Researcher: This site poses a mixed chemical problem: a beta-strand offers its backbone for pairing, greasy and aromatic side chains lie alongside, and charged residues sit at one end. The target is a right-handed parallel beta-helix repeat-containing protein from Pseudomonas, and the binder is a 76-residue minibinder.

Target sequence: MSRHLLFKKRLALTLFSLMLTSLAYSSPRPITELLMHAEGANRWRLPLGEYKGQFTIEQSMQIVCDKGAVFDAEGAGNALFISAPDVRVEGCTLLNWGRDMTAMNAAIFIDPQATGAMIRNNTMNGPGFGIWVDRAHDVSLIDN

Starting binder: MRRLVREKTYKDPDDPDGKEFTVRVEQDEDDNILYAVDEDDPPSNVPGSGFVEVKMKPTPEMLDAFLDVYAKWLLE

Here is the predicted structure of the unmutated complex.
Amino acid sequence: MSRHLLFKKRLALTLFSLMLTSLAYSSPRPITELLMHAEGANRWRLPLGEYKGQFTIEQSMQIVCDKGAVFDAEGAGNALFISAPDVRVEGCTLLNWGRDMTAMNAAIFIDPQATGAMIRNNTMNGPGFGIWVDRAHDVSLIDN
Amino acid sequence: MRRLVREKTYKDPDDPDGKEFTVRVEQDEDDNILYAVDEDDPPSNVPGSGFVEVKMKPTPEMLDAFLDVYAKWLLE
């Protein structure tokens, strides 16, 4: 069996990768794209509304959701991915995160750099894992 | 006290002479948190075990996926 299939796979993967980097699923967006209502240094209010897609939190900040503010991951990945220390997420509703458990899909994923994360008073509606803490220290999960 | 709810034994697929090791999932008293732990103490410089908060009774599929992910971390 020849290896011409491997050449076709490389070409297809190259083109598919270019398309994938332009798709929301393969490249979650920084949450700072949503932040318009500062309440102080590193403290942001998310008003009532639907925030569709997967979002990363890559700097220390506090996110405070108003009632009715909803993250909808549209069936893929993590709704929120936290990779910075001292992040607080409070009062949010999270829906429709991915179901790929071996890819660590959860409503909120907290990676090892997210020391001191505080996840408080959020509602996660869906099957599977709610909050997944991947070896991060000093994480607080309160009333979720 | 945490209770044992699932365990699996693994072997490094890239080391045919490697030792088997066991990973366990323990669940907290309030049934809200799953902890992944190995059978022995990890090296002193390894962070604590990963954990997840669940909003439902975990299914066998959830428990196995959590174990498999943790076993992969131990092999890295």

How does the starting design meet the site?

Modeller: Every residue numbered above 100 here belongs to the target; the binder ends at 76. Binder strand residues 51 to 55 run along target strand residues Phe129 to Val133, with Phe51 and Glu53 pairing through their backbones. A binder helix, from about Glu61 to Trp73, lies over Met101, Met104 and Trp132. Structures and effects alike are computed from modelled interfaces, not measured in the laboratory.

Researcher: Step 1 is E53Q + K55R + E61D. Glu53 pairs with Gly130 and Ile131 and packs against Ile131 and Leu141. Lys55's side chain hydrogen-bonds to the backbone of Asn144 and lies against that residue, while Glu61 only grazes Met101. What happens?

Modeller: The set is predicted to impair binding, so the running best is unchanged. Gln53 keeps the pairing but loses Ile131 packing, and Arg55 keeps its hydrogen bond but not its packing. Asp61 still only grazes Met101. Elsewhere, Phe51 leaves Val139 and Trp73 leaves Trp132. Reduced packing is a plausible cause, though no single mutation can be blamed.

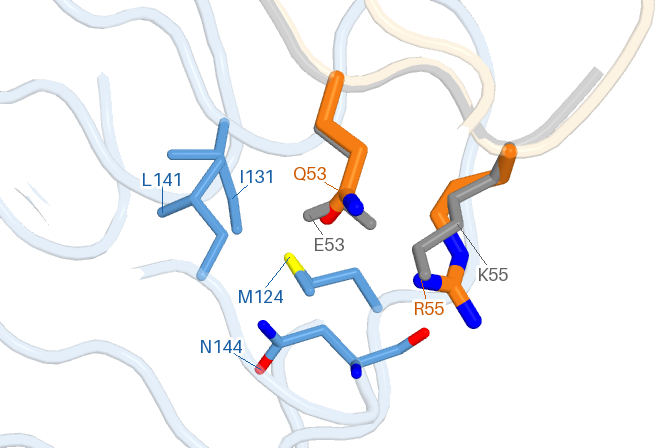
E53Q and K55R in the binder strand, near target residues Met124, Ile131, Leu141 and Asn144; old side chains are gray, new ones orange and target residues blue. Only one of the repeated predictions is pictured each time, with dashes for its possible hydrogen bonds; only those that persist from model to model count as bonds in the text.

Researcher: Step 2 is F51W + M62I. Phe51 pairs with Val133 and packs on Val133 and Val139; on the helix, Met62 covers Met101, Gly128 and Phe129. Does either new shape fit?

Modeller: Together they are predicted to impair binding severely, and the running best stays. The model no longer places the binder with confidence, so there are no new contacts to interpret, and the cause stays open.

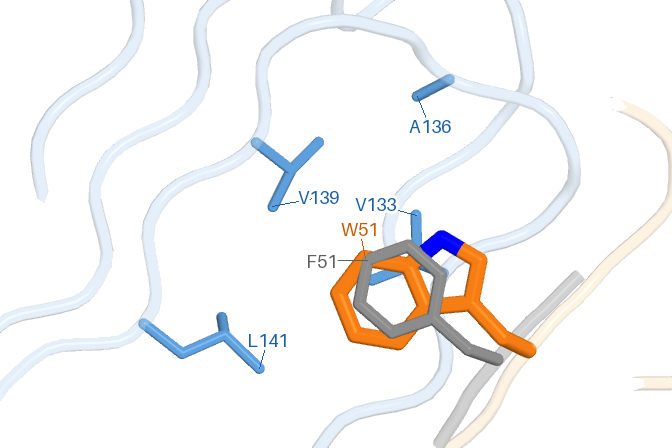
F51W beside target residues Val133, Ala136, Val139 and Leu141.

Researcher: Step 3 is P47Q + F51V. Pro47, in a loop, lightly touches Arg135 and His137. Phe51 has the role just described. What does a smaller residue do at 51?

Modeller: Binding is predicted to be impaired, and the running best holds. Gln47 now packs on His137. Val51 keeps its pairing and its contact with Val133 but loses Val139; Val69 also loses Thr102, and Trp73 loses Trp132. Valine's smaller surface may contribute.

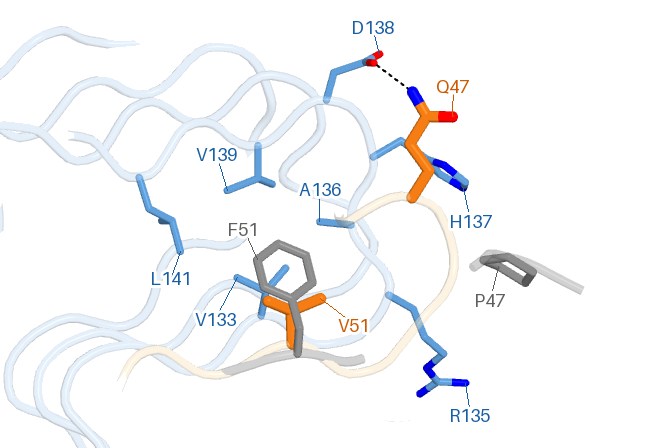
P47Q and F51V near target residues Val133, Arg135, Ala136, His137, Asp138, Val139 and Leu141.

Researcher: Step 4 is K55Q + W73Y. Lys55 holds Asn144, and Trp73, late in the helix, packs on Met104, Trp132, Asp134 and Arg135. Is the tryptophan needed?

Modeller: The pair is predicted to leave binding about the same, and it is not carried forward. Gln55 makes no lasting contact. Tyr73 gives up Met104 and Trp132 but hydrogen-bonds to Asp134 while still packing on Asp134 and Arg135. That polar contact may offset the lost packing.

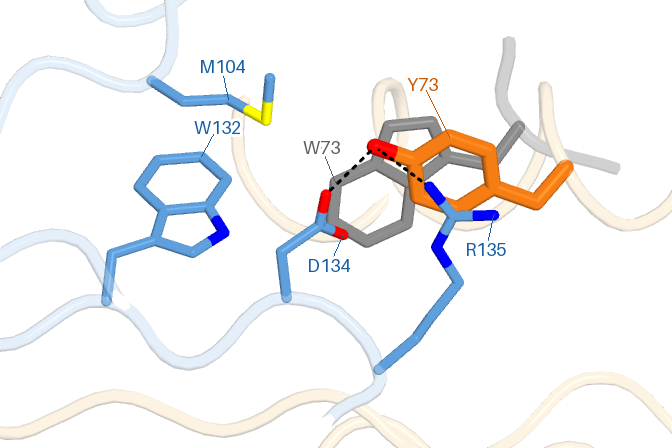
W73Y near target residues Met104, Trp132, Asp134 and Arg135.

Researcher: Step 5 is S49D + F51W + V54F. Ser49 barely reaches Arg135, Phe51 pairs with Val133, and Val54 packs on Phe129. What do these bring?

Modeller: They are predicted to impair binding, leaving the running best in place. Asp49 gains backbone pairing with Arg135, and Trp51 keeps Phe51's contacts and adds Leu141. Phe54, however, only skims Phe129, while Met56 loses Pro127 and Trp73 loses Trp132. The larger Phe54 may fit less well than valine, but the set doesn't isolate it.

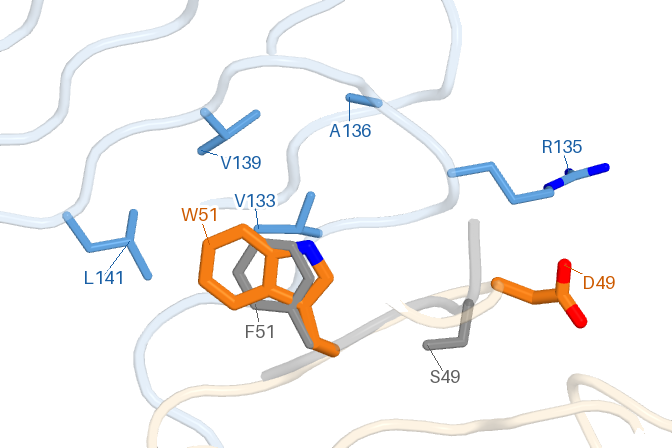
S49D and F51W near target residues Val133, Arg135, Ala136, Val139 and Leu141.

Researcher: Step 6 is P47V + E61L. Pro47 and Glu61 both make only light contacts, with Arg135 and His137 and with Met101 respectively. Does a greasier pair help?

Modeller: It is predicted to impair binding, and the running best remains. Val47 has no steady contact, and Leu61 touches Met101 as lightly as glutamate did. These small changes don't really explain the result.

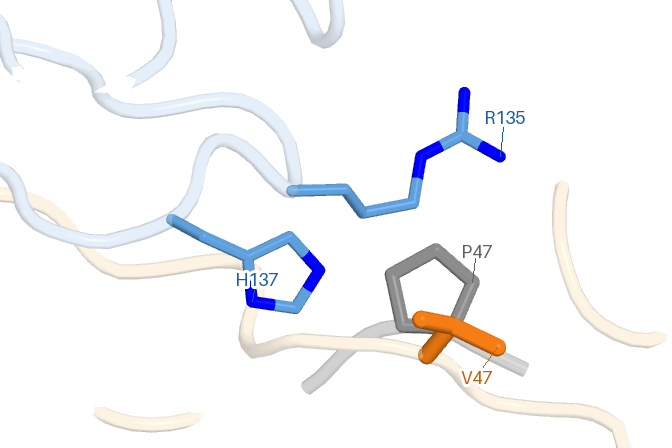
P47V near target residues Arg135 and His137.

Researcher: Step 7 is F66L + V69A, both in the helix. Phe66 packs on Trp132; Val69 packs on Thr102, Met104 and Trp132. Can both be trimmed?

Modeller: Trimming them is predicted to impair binding, so neither is kept. Leu66 still meets Trp132, and Ala69 still meets Met104 and Trp132 but loses Thr102. Less nonpolar surface is the likely reason.

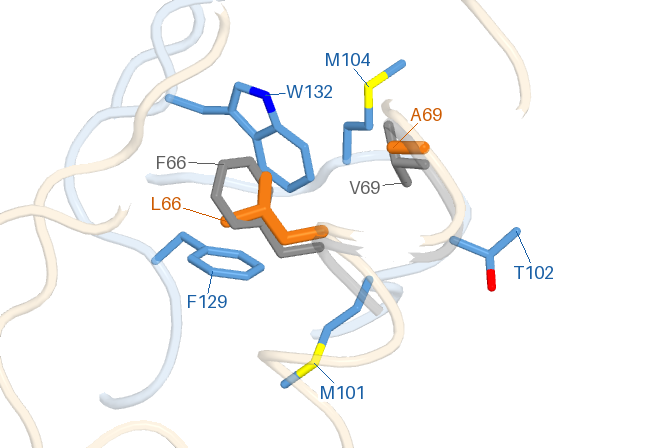
F66L and V69A near target residues Met101, Thr102, Met104, Phe129 and Trp132.

Researcher: Step 8 is F51K + F66Q. It replaces the strand phenylalanine on Val133 and Val139 and the helix phenylalanine on Trp132. Can polar groups serve here?

Modeller: A large loss of binding is predicted, and the running best stands. No trustworthy placement emerges. Putting a charge and an amide where aromatic rings met nonpolar side chains probably costs too much, though the two effects can't be separated.

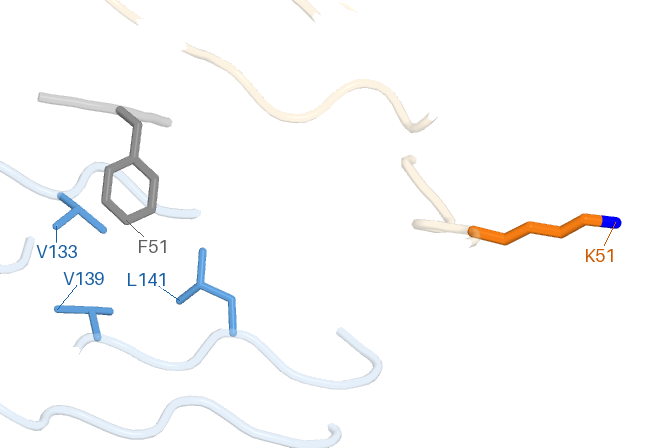
F51K laid onto the earlier design's pose, with target residues Val133, Val139 and Leu141.

Researcher: Step 9 is P47E + G50Q + E61L. Pro47 grazes Arg135 and His137, Gly50 grazes Val133 and Arg135, and Glu61 grazes Met101. What does this set do?

Modeller: It is predicted to improve binding, and all three mutations enter the running best. Gln50 hydrogen-bonds to Trp132 and Asp134 and packs on Asp134. Leu61 now packs properly on Met101, Glu47 touches what proline did, and Trp73 loses Trp132. The polar side chain that glycine lacked may matter most, but the gain belongs to the set.

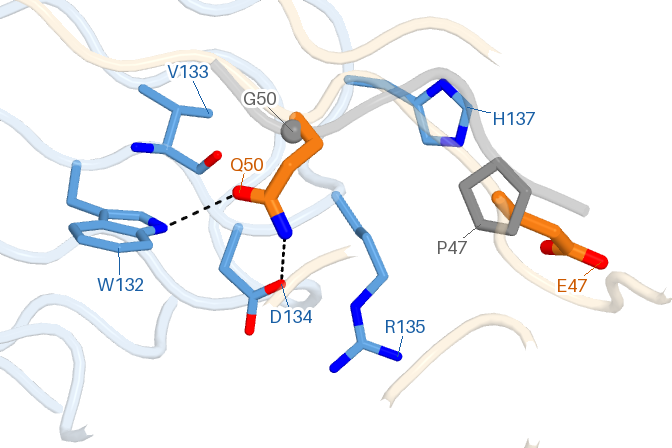
P47E and G50Q near target residues Trp132, Val133, Asp134, Arg135 and His137.

Researcher: Step 10 is S49M + M62Y + F66V. In the new running best, Ser49 pairs with Arg135 through its backbone. Met62 still covers Met101, Gly128 and Phe129, and Phe66 still packs on Trp132. How does this compare?

Modeller: Binding is predicted to be impaired; the running best is kept. Met49 loses the pairing and only skims Val133, Arg135 and Ala136. Tyr62 retains methionine's packing and hydrogen-bonds to the backbone of Gly128. Val66 swaps Trp132 for Phe129, and Lys55 trades its Asn144 bond for backbone pairing with Gly128 and packing on Gly130. Losing an aromatic ring at 66 may outweigh the gains.

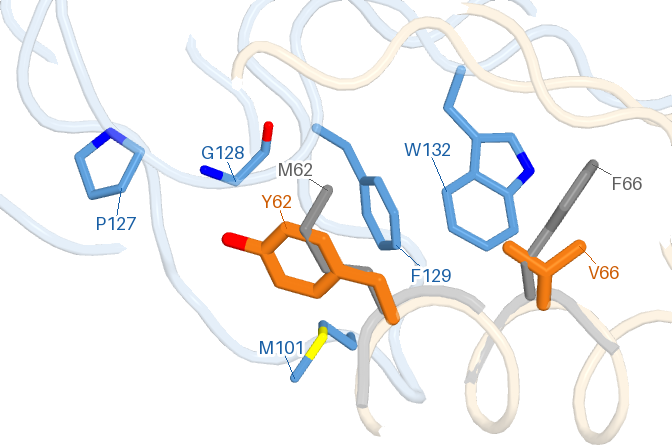
M62Y and F66V near target residues Met101, Pro127, Gly128, Phe129 and Trp132.

Researcher: Step 11 is V46T + S49V + F51L. Val46 has no steady contact, Ser49 pairs with Arg135, and Phe51 pairs with Val133 while packing on Val133, Val139 and Leu141. Does the balance change?

Modeller: Hardly: binding is predicted to stay about the same, and the running best is retained. Thr46 remains without contact. Val49 pairs with both Arg135 and Ala136, whereas Leu51 keeps Val133 but loses Val139 and Leu141. The added pairing may compensate for the lost packing.

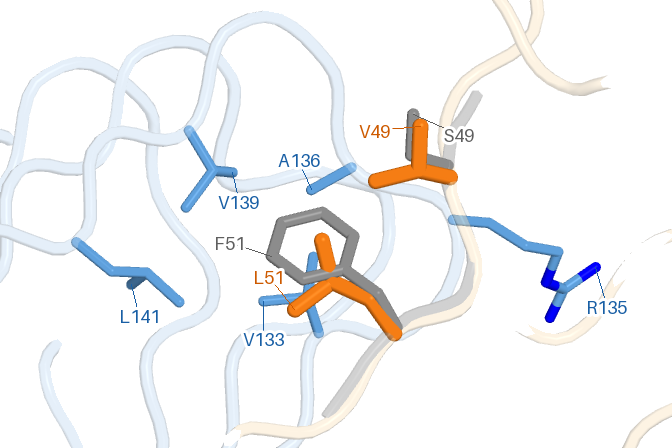
S49V and F51L near target residues Val133, Arg135, Ala136, Val139 and Leu141.

Researcher: Step 12 is I33W + Q50N + M62T. Ile33 lightly touches Leu141, Gln50 bonds to Trp132 and Asp134, and Met62 packs on Met101, Gly128 and Phe129. What follows?

Modeller: The set is predicted to impair binding badly, and the running best survives. The binder's position becomes uncertain, so no contacts can be compared. Threonine's smaller, more polar side chain is a poor substitute for methionine in greasy surroundings, which may contribute.

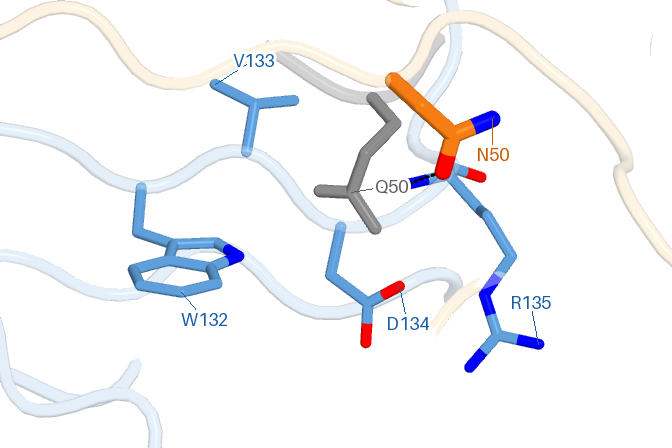
Q50N near target residues Trp132, Val133, Asp134 and Arg135.

Researcher: Step 13 is E47Q + S49L + V52E. Glu47 grazes Arg135 and His137, Ser49 pairs with Arg135, and Val52 packs on Phe129 and Trp132. Can the strand take a charge at 52?

Modeller: This set is predicted to impair binding strongly, so the running best stays. The binder shifts: Gln47 lands on Leu141 and Leu49 on Ile131 and Asn144, while Glu52 finds no steady contact. Phe51 loses its pairing with Val133 and its packing on Val139, and Glu53 loses its pairing with Ile131. A charge facing two aromatic residues is a likely contributor.

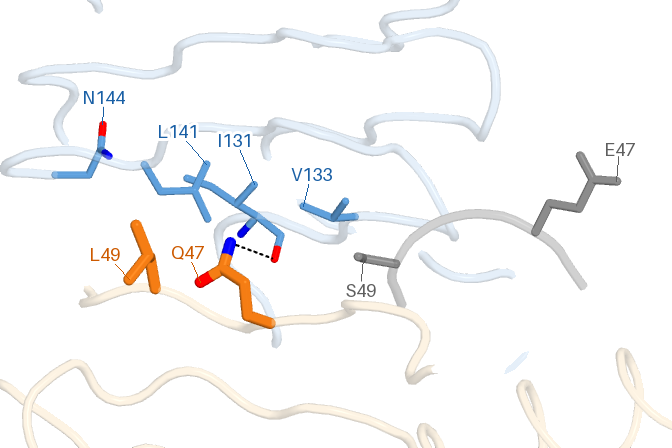
E47Q and S49L, with the old binder laid onto the new pose, near target residues Ile131, Val133, Leu141 and Asn144.

Researcher: Step 14 is E53Y + F66N. Glu53 pairs with Gly130 and Ile131 and packs on Ile131; Phe66 packs on Trp132. What happens with an aromatic at 53 and an amide at 66?

Modeller: A severe loss is predicted, and neither mutation is adopted. The model gives no dependable arrangement. Polar Asn66 is ill suited to Trp132, but Tyr53 could share the blame.

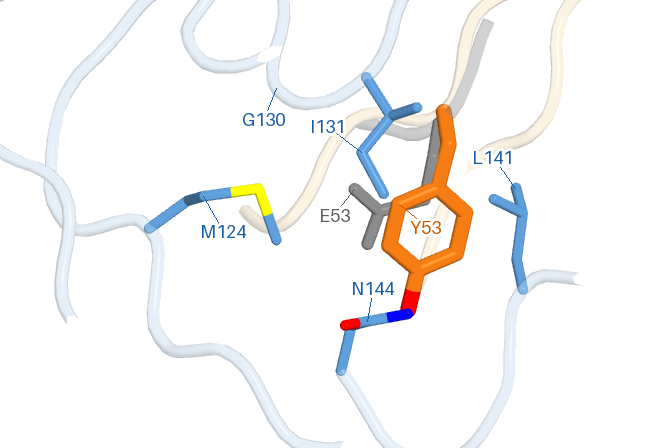
E53Y near target residues Met124, Gly130, Ile131, Leu141 and Asn144.

Researcher: Step 15 is F51M + F66N. Phe51 pairs with Val133 and packs on Val133, Val139 and Leu141, and Phe66 again sits on Trp132. Does methionine suit 51?

Modeller: The combination is predicted to impair binding drastically; the running best is untouched. Again the binder can't be placed reliably. Asn66 is common to this step and the last, which fits a need for a nonpolar residue there, but Met51 isn't tested alone.

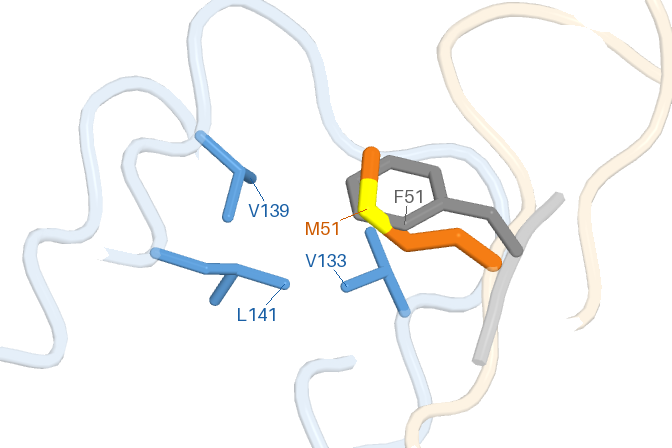
F51M near target residues Val133, Val139 and Leu141.

Researcher: Step 16 is E53V + K55I. Glu53 pairs with Gly130 and Ile131 and packs on Ile131, while Lys55's side chain bonds to the backbone of Asn144. What if both charges go?

Modeller: Removing them is predicted to improve binding, and both mutations join the running best. The binder shifts, so that Val53 packs on Phe129 and Trp132 and Ile55 on Phe129. Asn32's side chain now bonds to the backbone of Asn144, Ile33 packs on Leu141, and Gln50 pairs with Arg135. In exchange, Ser49 and Phe51 lose their backbone pairing, and Gln50 loses its bond to Asp134. Nonpolar side chains probably suit the two target aromatics better than charged ones.

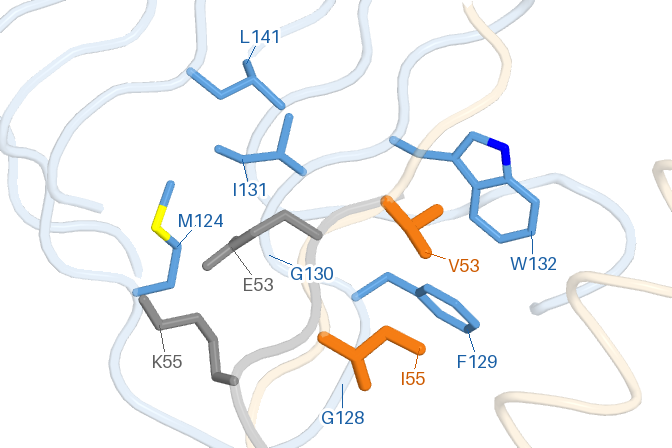
E53V and K55I near target residues Met124, Gly128, Phe129, Gly130, Ile131, Trp132 and Leu141.

Researcher: Step 17 is E47D + F51L + M62A. In the shifted pose, Glu47's backbone bonds to His137, Phe51 packs on Trp132 and Asp134, and Met62 still covers Met101, Gly128 and Phe129. Can these shrink?

Modeller: Shrinking all three is predicted to impair binding heavily, and the running best stays. Confidence in the binder's placement disappears. Alanine offers far less nonpolar surface than methionine, a possible factor, but the mutations aren't separated.

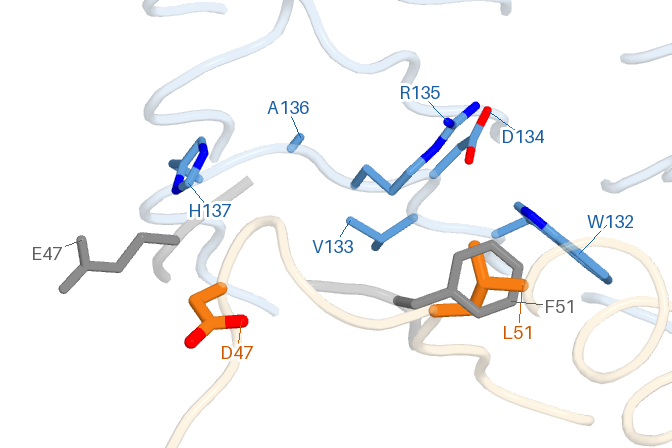
E47D and F51L near target residues Trp132, Val133, Asp134, Arg135, Ala136 and His137.

Researcher: Step 18 is V54I + A65P + V69M. Val54 now pairs with Gly130 and Ile131 and packs on Ile131. On the helix, Ala65 packs on Met101, and Val69 on Met104 and Trp132. What is the effect?

Modeller: It is predicted to impair binding greatly, so the running best is final. No firm pose remains. Proline tends to disrupt a helix, making A65P a plausible culprit, though the other two aren't cleared.

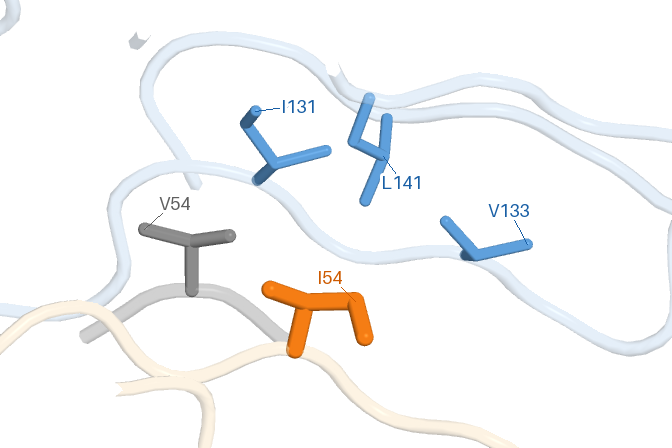
V54I near target residues Ile131, Val133 and Leu141.

Researcher: Which design is the overall best, then?

Modeller: The one from Step 16, carrying P47E + G50Q + E53V + K55I + E61L. It is predicted to bind far better than the start, with a confidently modelled interface, but real binding is unknown.

Final binder: MRRLVREKTYKDPDDPDGKEFTVRVEQDEDDNILYAVDEDDPPSNVEGSQFVVVIMKPTPLMLDAFLDVYAKWLLE

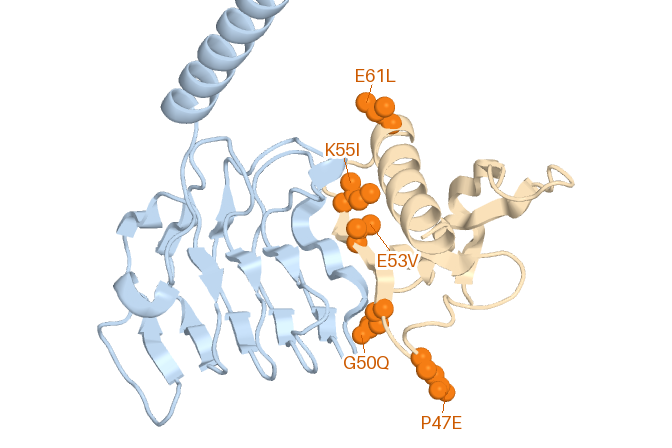
The whole final complex, with the target pale blue, the binder pale orange, and the side chains that differ from the start shown as orange spheres.

Researcher: What does this target want from a binder?

Modeller: The predictions favor a strand that pairs with the target's and carries nonpolar side chains. In the final pose, Val52 and Val54 pair with Val133 and with Gly130 and Ile131, while Val53 and Ile55 cover Phe129 and Trp132. Gln50 suits the more polar end, pairing with Arg135 and Ala136 and bonding through its side chain to the backbones of Asp138 and Val139. At 51, no replacement for phenylalanine improves a set, though leucine is tolerated once, before the shift.

On the helix, Phe66 and Val69 meet Trp132, while Met62 reaches Met101 and Phe129. Every set that changes one of these three is predicted to do worse, so medium to large nonpolar residues look safest. Leu61 packs on Met101, but it appears in both a losing and a winning set, so its own value is unsettled. Position 73 seems more flexible, since tyrosine is tolerated there alongside K55Q.

What to avoid, on these predictions, is charged or amide side chains facing the target's aromatics, especially at 52 and 66, and probably proline within the helix. Most mutations were tested together, so these are leanings for single positions, not proofs.